# Substitutions in an antibody Fv modelled against a universal stress protein

Target, a universal stress protein from Hyphomicrobiales: MAGGKRLLCCVNGSAHAVRAVELACRLGPALGLGLTFLVVNHLRSASGFPPIRALQPEEAKEILDTAVRYARTHGIHDVGAEALEAADVAACVLDYARTRDIEHIVVGTGNPPFIGRLLIGSVSEAIVSGAHCPVTVAR

Starting Fv: VH: QVQLKESGPGLVAPSQSLSITCTVSGFSLTDYSVHWVRQPPGKGLEWLGVIFSLGNTAYNSALMSRLSINRDNSKSQVFLKLNSLQTDDTAIYYCARMEFLGEEARNYWGQGTLVTVSA VL: DIQMTQSPASLSASVGETVTITCRASENIKKFVAWYQHKQGKSPQLLVYNAKNLAEGVPSRFSGSGSGTQFSLKINSLQPEDFGSYYCQHDYDAPLTFGGGTKLEIK

Predicted starting complex, target first:
């Protein structure tokens, strides 16, 4: 058993998230790290309206289930999954990584149609800039 | 084009060992798992084992004492070895790439190679 | 290991009929079932993955359903090319066990 150190892989269901899952599953074992898959369901708001979730709860669960299945069917069994909600996705990822002593973060380029990461690089850039640990961006 | 092709011995005597080579093209073995499946005459498909992209393996529990899977990444080859052959090991043997993540939920199968175990 | 119990083992039907094949998993495998068609002399072909997603090129008369431990493949308006053998397989965890198969024969 590794010393409980983990690699965090951020997933969202896009084609770029598939690349992040594949890369995390190669990188985690190579670094001796267990894996945690994280989906952050973006809470979007317009002025004067209650927040709206970018994903249905079922969609977030299916994204995580698919990632965990991929890891299991590739021989990786030290794998966990988390679903969180936040208005600021990058801040949520960074706070999670810091409080859980994450040793490495893997993110996609942030190009999903449905989860509010429409600007290439803005969330990923914030994660890279604010992370206490190495970050790999899967393209 | 993703392709897989099995090459095996055809006829083998009982108690000997079976070796089959799966040659792949169009992808790297370090990126995808390769599975082995067989079908005995008149019977269903039987999953035999897998070599994962990382090089670790998993096997059918009923066969794991006799079965090993190895690869040579530089030659794009995966090897199936089955020891202590019995006549009920007669089957068509397939190698396959099975992918269920993302947009490429396609399987790619070899054409299969018949192995007959007979005295 | 997770076992897949497939039924019926064989089935006779006429062109134009609708048939349903079922699989039961020995434990909860969520949506992670694939269905294959296997004709003699050919390699197996993927029909359905993740319980209900049609593989590329598969006619819409095929449909998959189910979750958890109970799964079905339905073939509407059978065509002559649909006769052959059908298998479910889970891909939830290794070993990726197949069901026992269903032979679909022309009546």
């Amino acid at each position: 058993m590794a010393g409980g150190k983990r690699l965090l892989c951020c997933v969202n269901g896009s084609a770029h998230a598939v690349r992040a899952v594949e890369l995390a599953c190669r990188l985690g074992p190579a670094l001796g790290l267990g894996l945690t898959f994280l989906v952050v369901n973006h809470l979007r708001s317009a002025s004067g309206f209650p927040p709206i979730r970018a994903l249905q709860p079922e969609e977030a669960k299916e994204i995580l289930d698919t990632a965990v299945r991929y890891a299991r069917t590739h021989g990786i069994h030290d794998v966990g999954a988390e679903a969180l909600e936040a208005a600021d996705v990058a801040a949520c990822v960074l706070d999670y990584a810091r409080t859980r002593d994450i040793e490495h973060i893997v993110v996609g380029t942030g190009n999903p149609p449905f989860i509010g990461r429409l600007l290439i690089g803005s969330v990923s850039e914030a994660i890279v800039s604010g992370a206490h640990c190495p970050v790999t961006v899967a393209r | 084009q993703v392709q897989l092709k099995e090459s095996g011995p055809g006829l083998v005597a009982p108690s000997q060992s079976l070796s089959i080579t799966c040659t792949v093209s169009g992808f790297s073995l370090t990126d995808y798992s390769v599975h082995w499946v067989r079908q005995p005459p008149g019977k269903g498909l039987e999953w035999l084992g897998v070599i994962f992209s990382l090089g670790n393996t998993a096997y059918n529990s009923a066969l794991m004492s006799r079965l090993s899977i190895n690869r040579d990444n530089s030659k794009s080859q995966v090897f199936l070895k089955l020891n202590s052959l019995q006549t009920d090991d007669t089957a068509i043997y397939y190698c396959a790439r099975m992918e269920f993540l993302g947009e490429e939920a396609r399987n790619y199968w070899g054409q299969g190679t018949l192995v007959t175990v007979s005295a | 290991d997770i076992q897949m119990t497939q039924s019926p083992a064989s089935l006779s039907a006429s062109v134009g009929e609708t048939v349903t094949i079922t699989c039961r998993a020995s434990e909860n495998i969520k949506k992670f079932v694939a269905w294959y068609q296997h004709k003699q002399g050919k390699s197996p072909q993927l029909l359905v993955y993740n319980a209900k997603n049609l593989a590329e090129g598969v006619p819409s008369r095929f449909s998959g359903s189910g979750s958890g431990t109970q799964f079905s493949l339905k073939i509407n308006s059978l065509q002559p090319e649909d006769f052959g053998s059908y298998y479910c397989q889970h891909d939830y965890d290794a070993p990726l066990t197949f069901g026992g198969g269903t032979k679909l024969e022309i009546k």

The site centred on a target helix bearing E62, D65, T66, R69, Y70, R72, T73 and H74. It extended into the loop beginning at G75 and onto a neighbouring helix bearing V18, E22 and P29. Numbering ran sequentially along each chain, and residues without a heavy-chain or light-chain label belong to the target. All structures and outcomes were computed, and none was measured. Each step was compared with the baseline, the best design up to that point.

## CDR-L1, CDR-L3 and the central helix

In step 1, light-chain F32Y was predicted to be strongly detrimental to binding. The phenylalanine had packed against D65, T66 and R69, whereas the variant could not be placed on the target with confidence. Tyrosine adds only a hydroxyl, so the ring may have occupied a space with no room or partner for a polar tip.

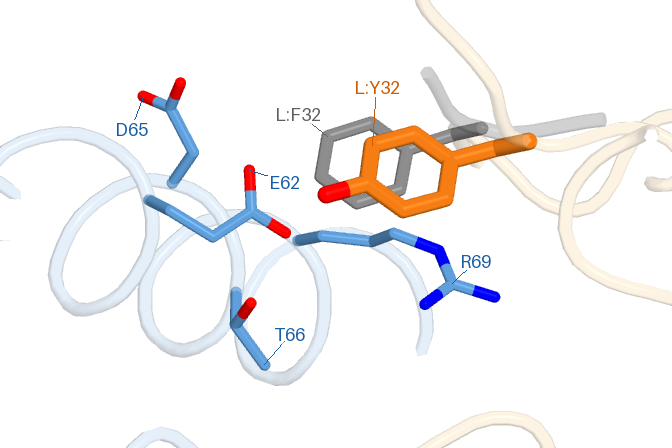
Light-chain F32Y beside E62, D65, T66 and R69, with the old side chain in gray, the new one in orange and target residues in blue. These views use one predicted model apiece and draw its polar contacts as dashes; the text counts only contacts that most of the models share.

For light-chain K30S/F32Y/D93W in step 2, predicted affinity fell far below the baseline, and no reliable complex emerged. Light-chain K30 had formed a salt bridge with D65, despite lying near the like charge of K61, and light-chain D93 had formed one with R72. Neither serine nor tryptophan can make such a pair. However, light-chain F32Y had been damaging alone, so the cost of the other two substitutions remained unknown.

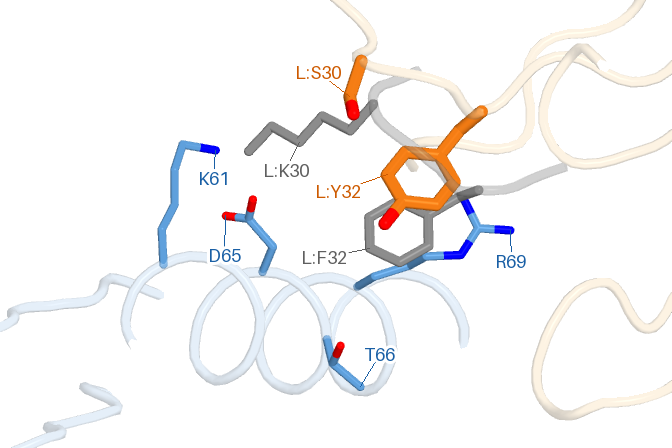
Light-chain F32Y and K30S with K61, D65, T66 and R69.

With heavy-chain S33R and light-chain D91G/D93Y in step 3, the Fv was predicted to bind much more weakly, and its placement was uncertain. The two aspartates had formed salt bridges with R69 and R72, respectively, while the serine had only grazed T73 and H74. Removing two acids and adding an arginine plausibly mismatched this basic patch, although no single change could be blamed.

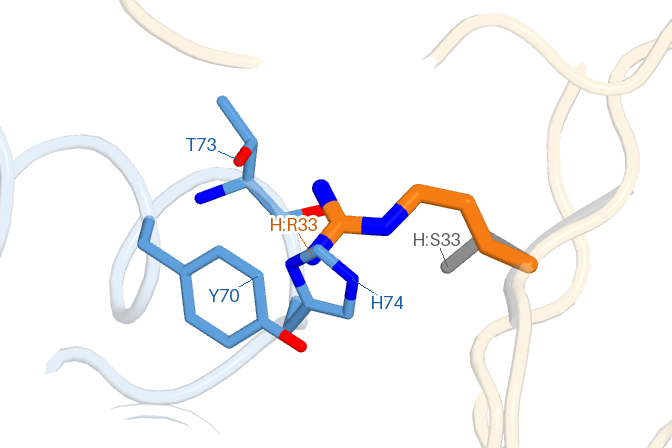
Heavy-chain S33R, laid onto the earlier design's pose, with Y70, T73 and H74.

When light-chain L96F was introduced in step 4, the predicted result was an improvement in binding. The leucine had made no consistent target contact, but the larger ring packed against T73, apparently filling a gap. Elsewhere, heavy-chain S33 gained a hydrogen bond to the T73 backbone, and light-chain Y92 lost its packing on R72. This variant became the baseline.

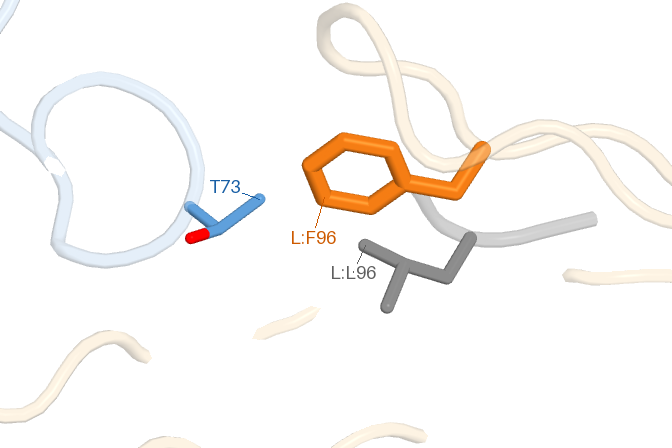
Light-chain L96F with T73.

For light-chain D91L/Y92F/D93E in step 5, the model expected binding to fall sharply and found no dependable pose. In the baseline, light-chain D91 had paired with R69, light-chain Y92 had brushed R69 and R72, and light-chain D93 had packed on R72. Leucine cannot keep the salt bridge, making it the likeliest cause, since the other two substitutions were chemically mild. None was isolated, and the baseline was retained.

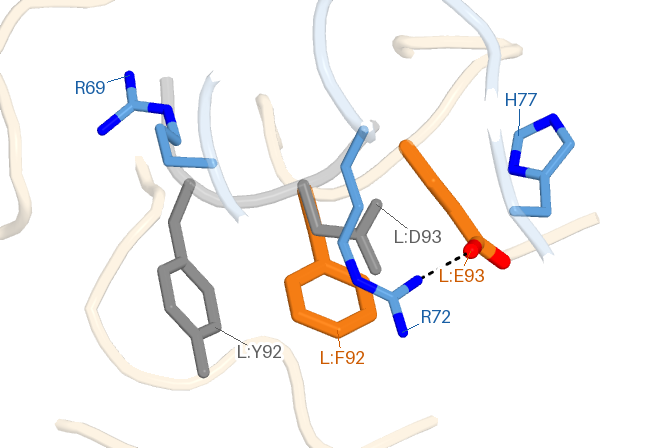
Light-chain D93E and Y92F with R69, R72 and H77.

## CDR-H3 and CDR-H2 across the two helices

With heavy-chain L101F in step 6, the complex was predicted to form more readily. The leucine had packed on V18 and Y70; the phenylalanine kept both contacts and also reached V21 and T66. A broad aromatic ring appeared to cover this largely nonpolar surface between the helices more fully. Light-chain K31 also gained a hydrogen bond to T66, and the substitution was carried forward.

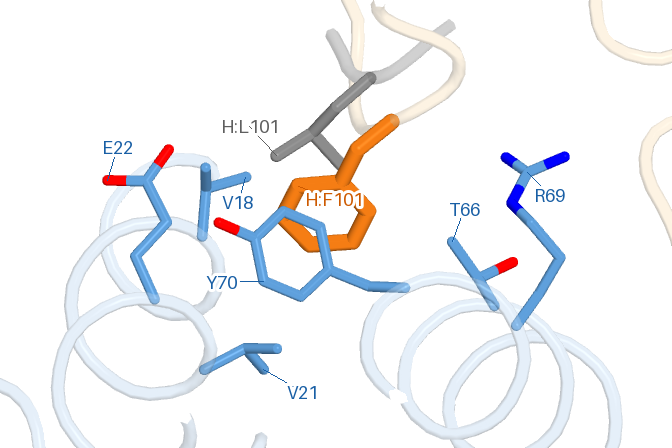
Heavy-chain L101F with V18, V21, E22, T66, R69 and Y70.

In step 7, heavy-chain E99R proved highly detrimental to predicted binding. The glutamate had only lightly touched Y70 and H74, yet the arginine variant had no credible placement. Lost contacts alone explained little. A longer, positive side chain may have crowded the interface or been repelled by nearby R69.

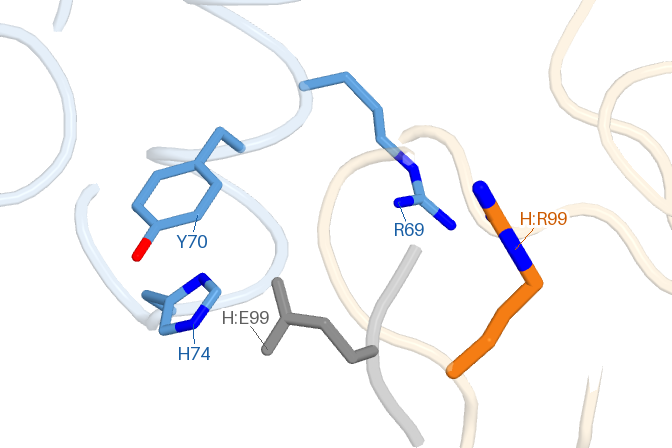
Heavy-chain E99R with R69, Y70 and H74.

For heavy-chain F52L in step 8, computed affinity dropped steeply relative to the baseline. The phenylalanine had lain across T73, H74 and G75, where the helix gives way to a loop, and without it the pose was unresolved. Leucine is also hydrophobic, so the loss suggested that the size and flat face of the ring mattered against this stretch.

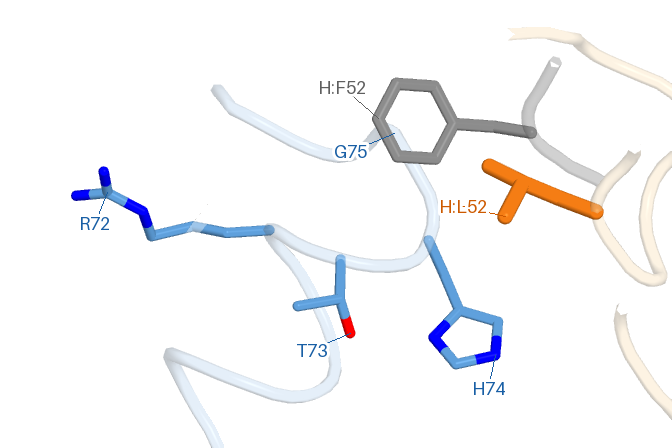
Heavy-chain F52L with R72, T73, H74 and G75.

With heavy-chain N107D in step 9, the Fv was predicted to bind the target better. Neither the asparagine nor the aspartate made a persistent target contact, so the contacts did not explain the gain. An indirect effect on the shape or charge of CDR-H3 was possible. The aspartate joined the baseline.

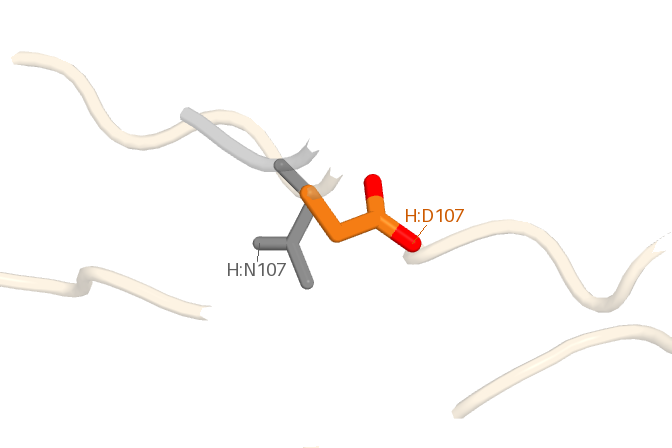
Heavy-chain N107D, with no target residue close enough to be drawn.

## Both chains around the helix and its adjoining loop

When heavy-chain F100Y and light-chain F32L/Y92L were introduced in step 10, the prediction was a severe impairment of binding. Heavy-chain F100 had made a backbone hydrogen bond with R69, light-chain F32 had packed on D65, T66 and R69, and light-chain Y92 had skimmed R69 and R72. The variant adopted a different pose, in which both leucines packed on D78 and the new tyrosine scarcely reached R72. Losing the light-chain F32 ring may have helped dislodge the Fv, but the three effects could not be separated.

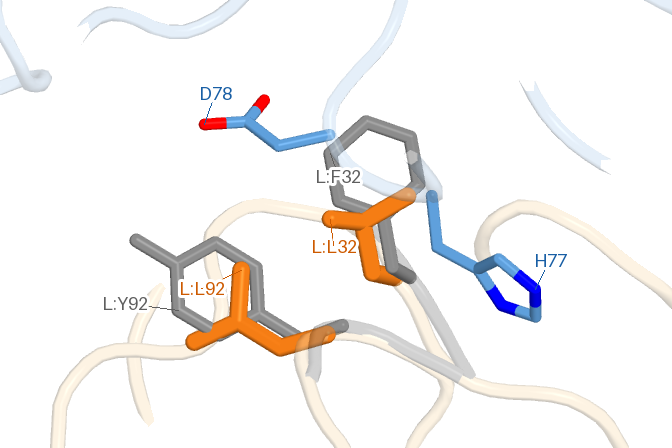
Light-chain F32L and Y92L with H77 and D78, the old binder laid onto the new pose.

For heavy-chain F52W/L54F with light-chain F32G in step 11, the model expected a large fall in binding. The tryptophan kept the packing on T73, H74 and G75, adding H77 and a hydrogen bond to the T73 backbone. Heavy-chain F54 kept the leucine's contact with P29 but lost I76. The glycine gave up the packing on D65 and T66 and hardly touched R69.

Elsewhere, heavy-chain F101 exchanged V18 for R69, heavy-chain E103 formed a salt bridge with R19, and light-chain D91 packed on T73. The hydrogen bonds from heavy-chain S33 to T73 and from heavy-chain F100 to R69 disappeared. The new contacts evidently did not offset the losses. Removal of the light-chain F32 ring was again a plausible but unisolated cause, and the baseline stood.

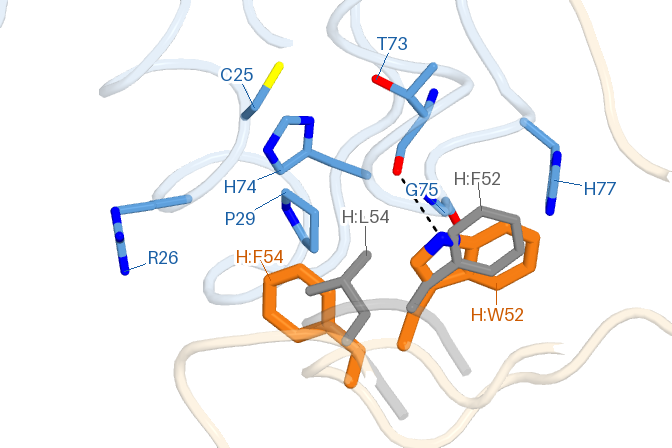
Heavy-chain F52W and L54F with P29, T73, H74, G75 and H77 among the target residues drawn.

With light-chain F96H in step 12, the complex was predicted to form far less readily. The phenylalanine had packed on T73, and the histidine variant yielded no trustworthy pose. Leucine had been tolerated here without any steady target contact, so lost packing seemed an insufficient explanation. More probably, a polar ring was unsuited to a position that accepted both nonpolar side chains.

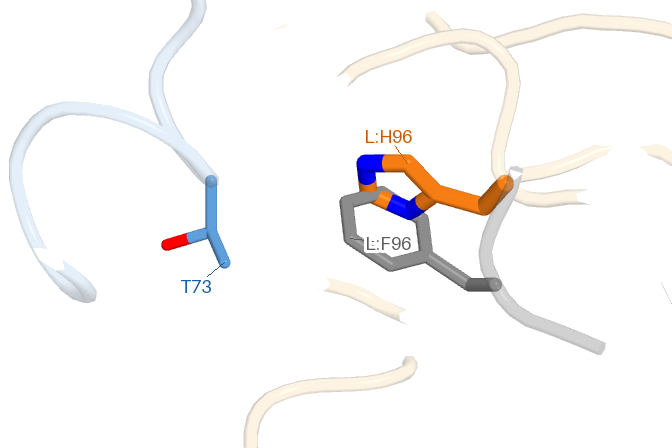
Light-chain F96H with T73.

In step 13, heavy-chain D31E/M98L with light-chain Y92F was beneficial to predicted binding. Before and after, heavy-chain position 31 only grazed H74, heavy-chain position 98 had no stable target contact, and light-chain position 92 lay at the fringe of R69 and R72. The gains appeared at other residues: heavy-chain S53 formed a hydrogen bond to H74, and heavy-chain E99 packed on Y70. These conservative changes may have adjusted how the loops sat, but none could be credited individually. All three entered the baseline.

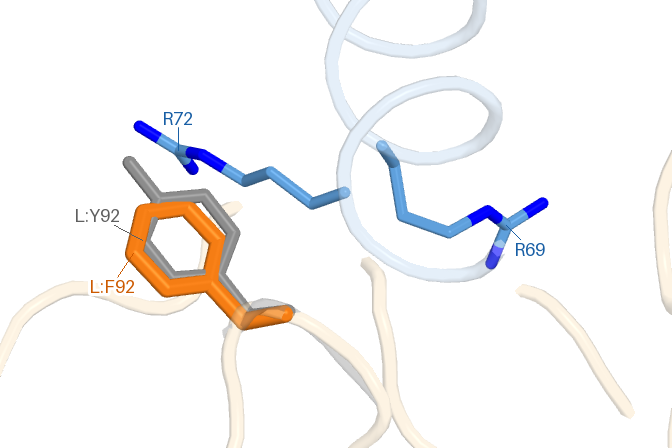
Light-chain Y92F with R69 and R72.

For light-chain D91W in step 14, predicted affinity fell far below the baseline. The aspartate had both packed against R69 and formed a salt bridge with it, whereas the tryptophan variant could not be positioned reliably. Together with the glycine and leucine variants of steps 3 and 5, this suggested a need for the negative charge, although tryptophan's bulk may also have contributed.

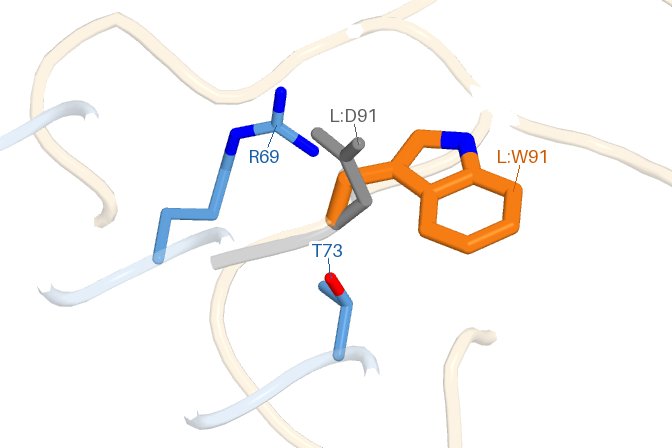
Light-chain D91W with R69 and T73.

## The assembled interface

The best design was that of step 13, carrying heavy-chain D31E/M98L/L101F/N107D and light-chain Y92F/L96F. It was predicted to bind far better than the starting Fv, with a confidently modelled interface.

Final Fv: VH: QVQLKESGPGLVAPSQSLSITCTVSGFSLTEYSVHWVRQPPGKGLEWLGVIFSLGNTAYNSALMSRLSINRDNSKSQVFLKLNSLQTDDTAIYYCARLEFFGEEARDYWGQGTLVTVSA VL: DIQMTQSPASLSASVGETVTITCRASENIKKFVAWYQHKQGKSPQLLVYNAKNLAEGVPSRFSGSGSGTQFSLKINSLQPEDFGSYYCQHDFDAPFTFGGGTKLEIK

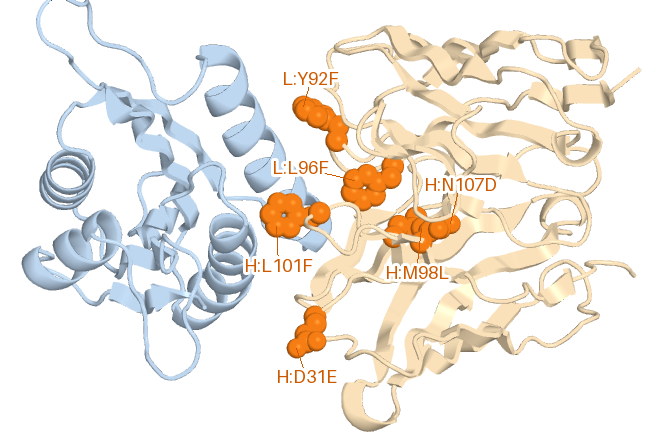
The whole final complex, with the target in pale blue, the binder in pale orange and side chains that differ from the start as orange spheres.

The predictions favored phenylalanine at four positions: light-chain 32 against D65, T66 and R69; light-chain 96 against T73; heavy-chain 52 across T73, H74 and G75; and heavy-chain 101 between the helices, against V18, V21, E22, T66 and Y70. They also favored acidic side chains at light-chain 91, paired with R69, and heavy-chain 99, which packed on Y70 and hydrogen-bonded to H74. Aspartate was preferred to asparagine at heavy-chain 107, away from the target.

Around this core, light-chain K30 and K31 paired with D65 and E62, and heavy-chain S33, S53 and N56 hydrogen-bonded along T73 to G75, though none of these was tested alone. The predictions argued against more polar rings at light-chain 32 or 96, a smaller aliphatic side chain at heavy-chain 52, arginine at heavy-chain 99, and loss of the aspartate facing R69.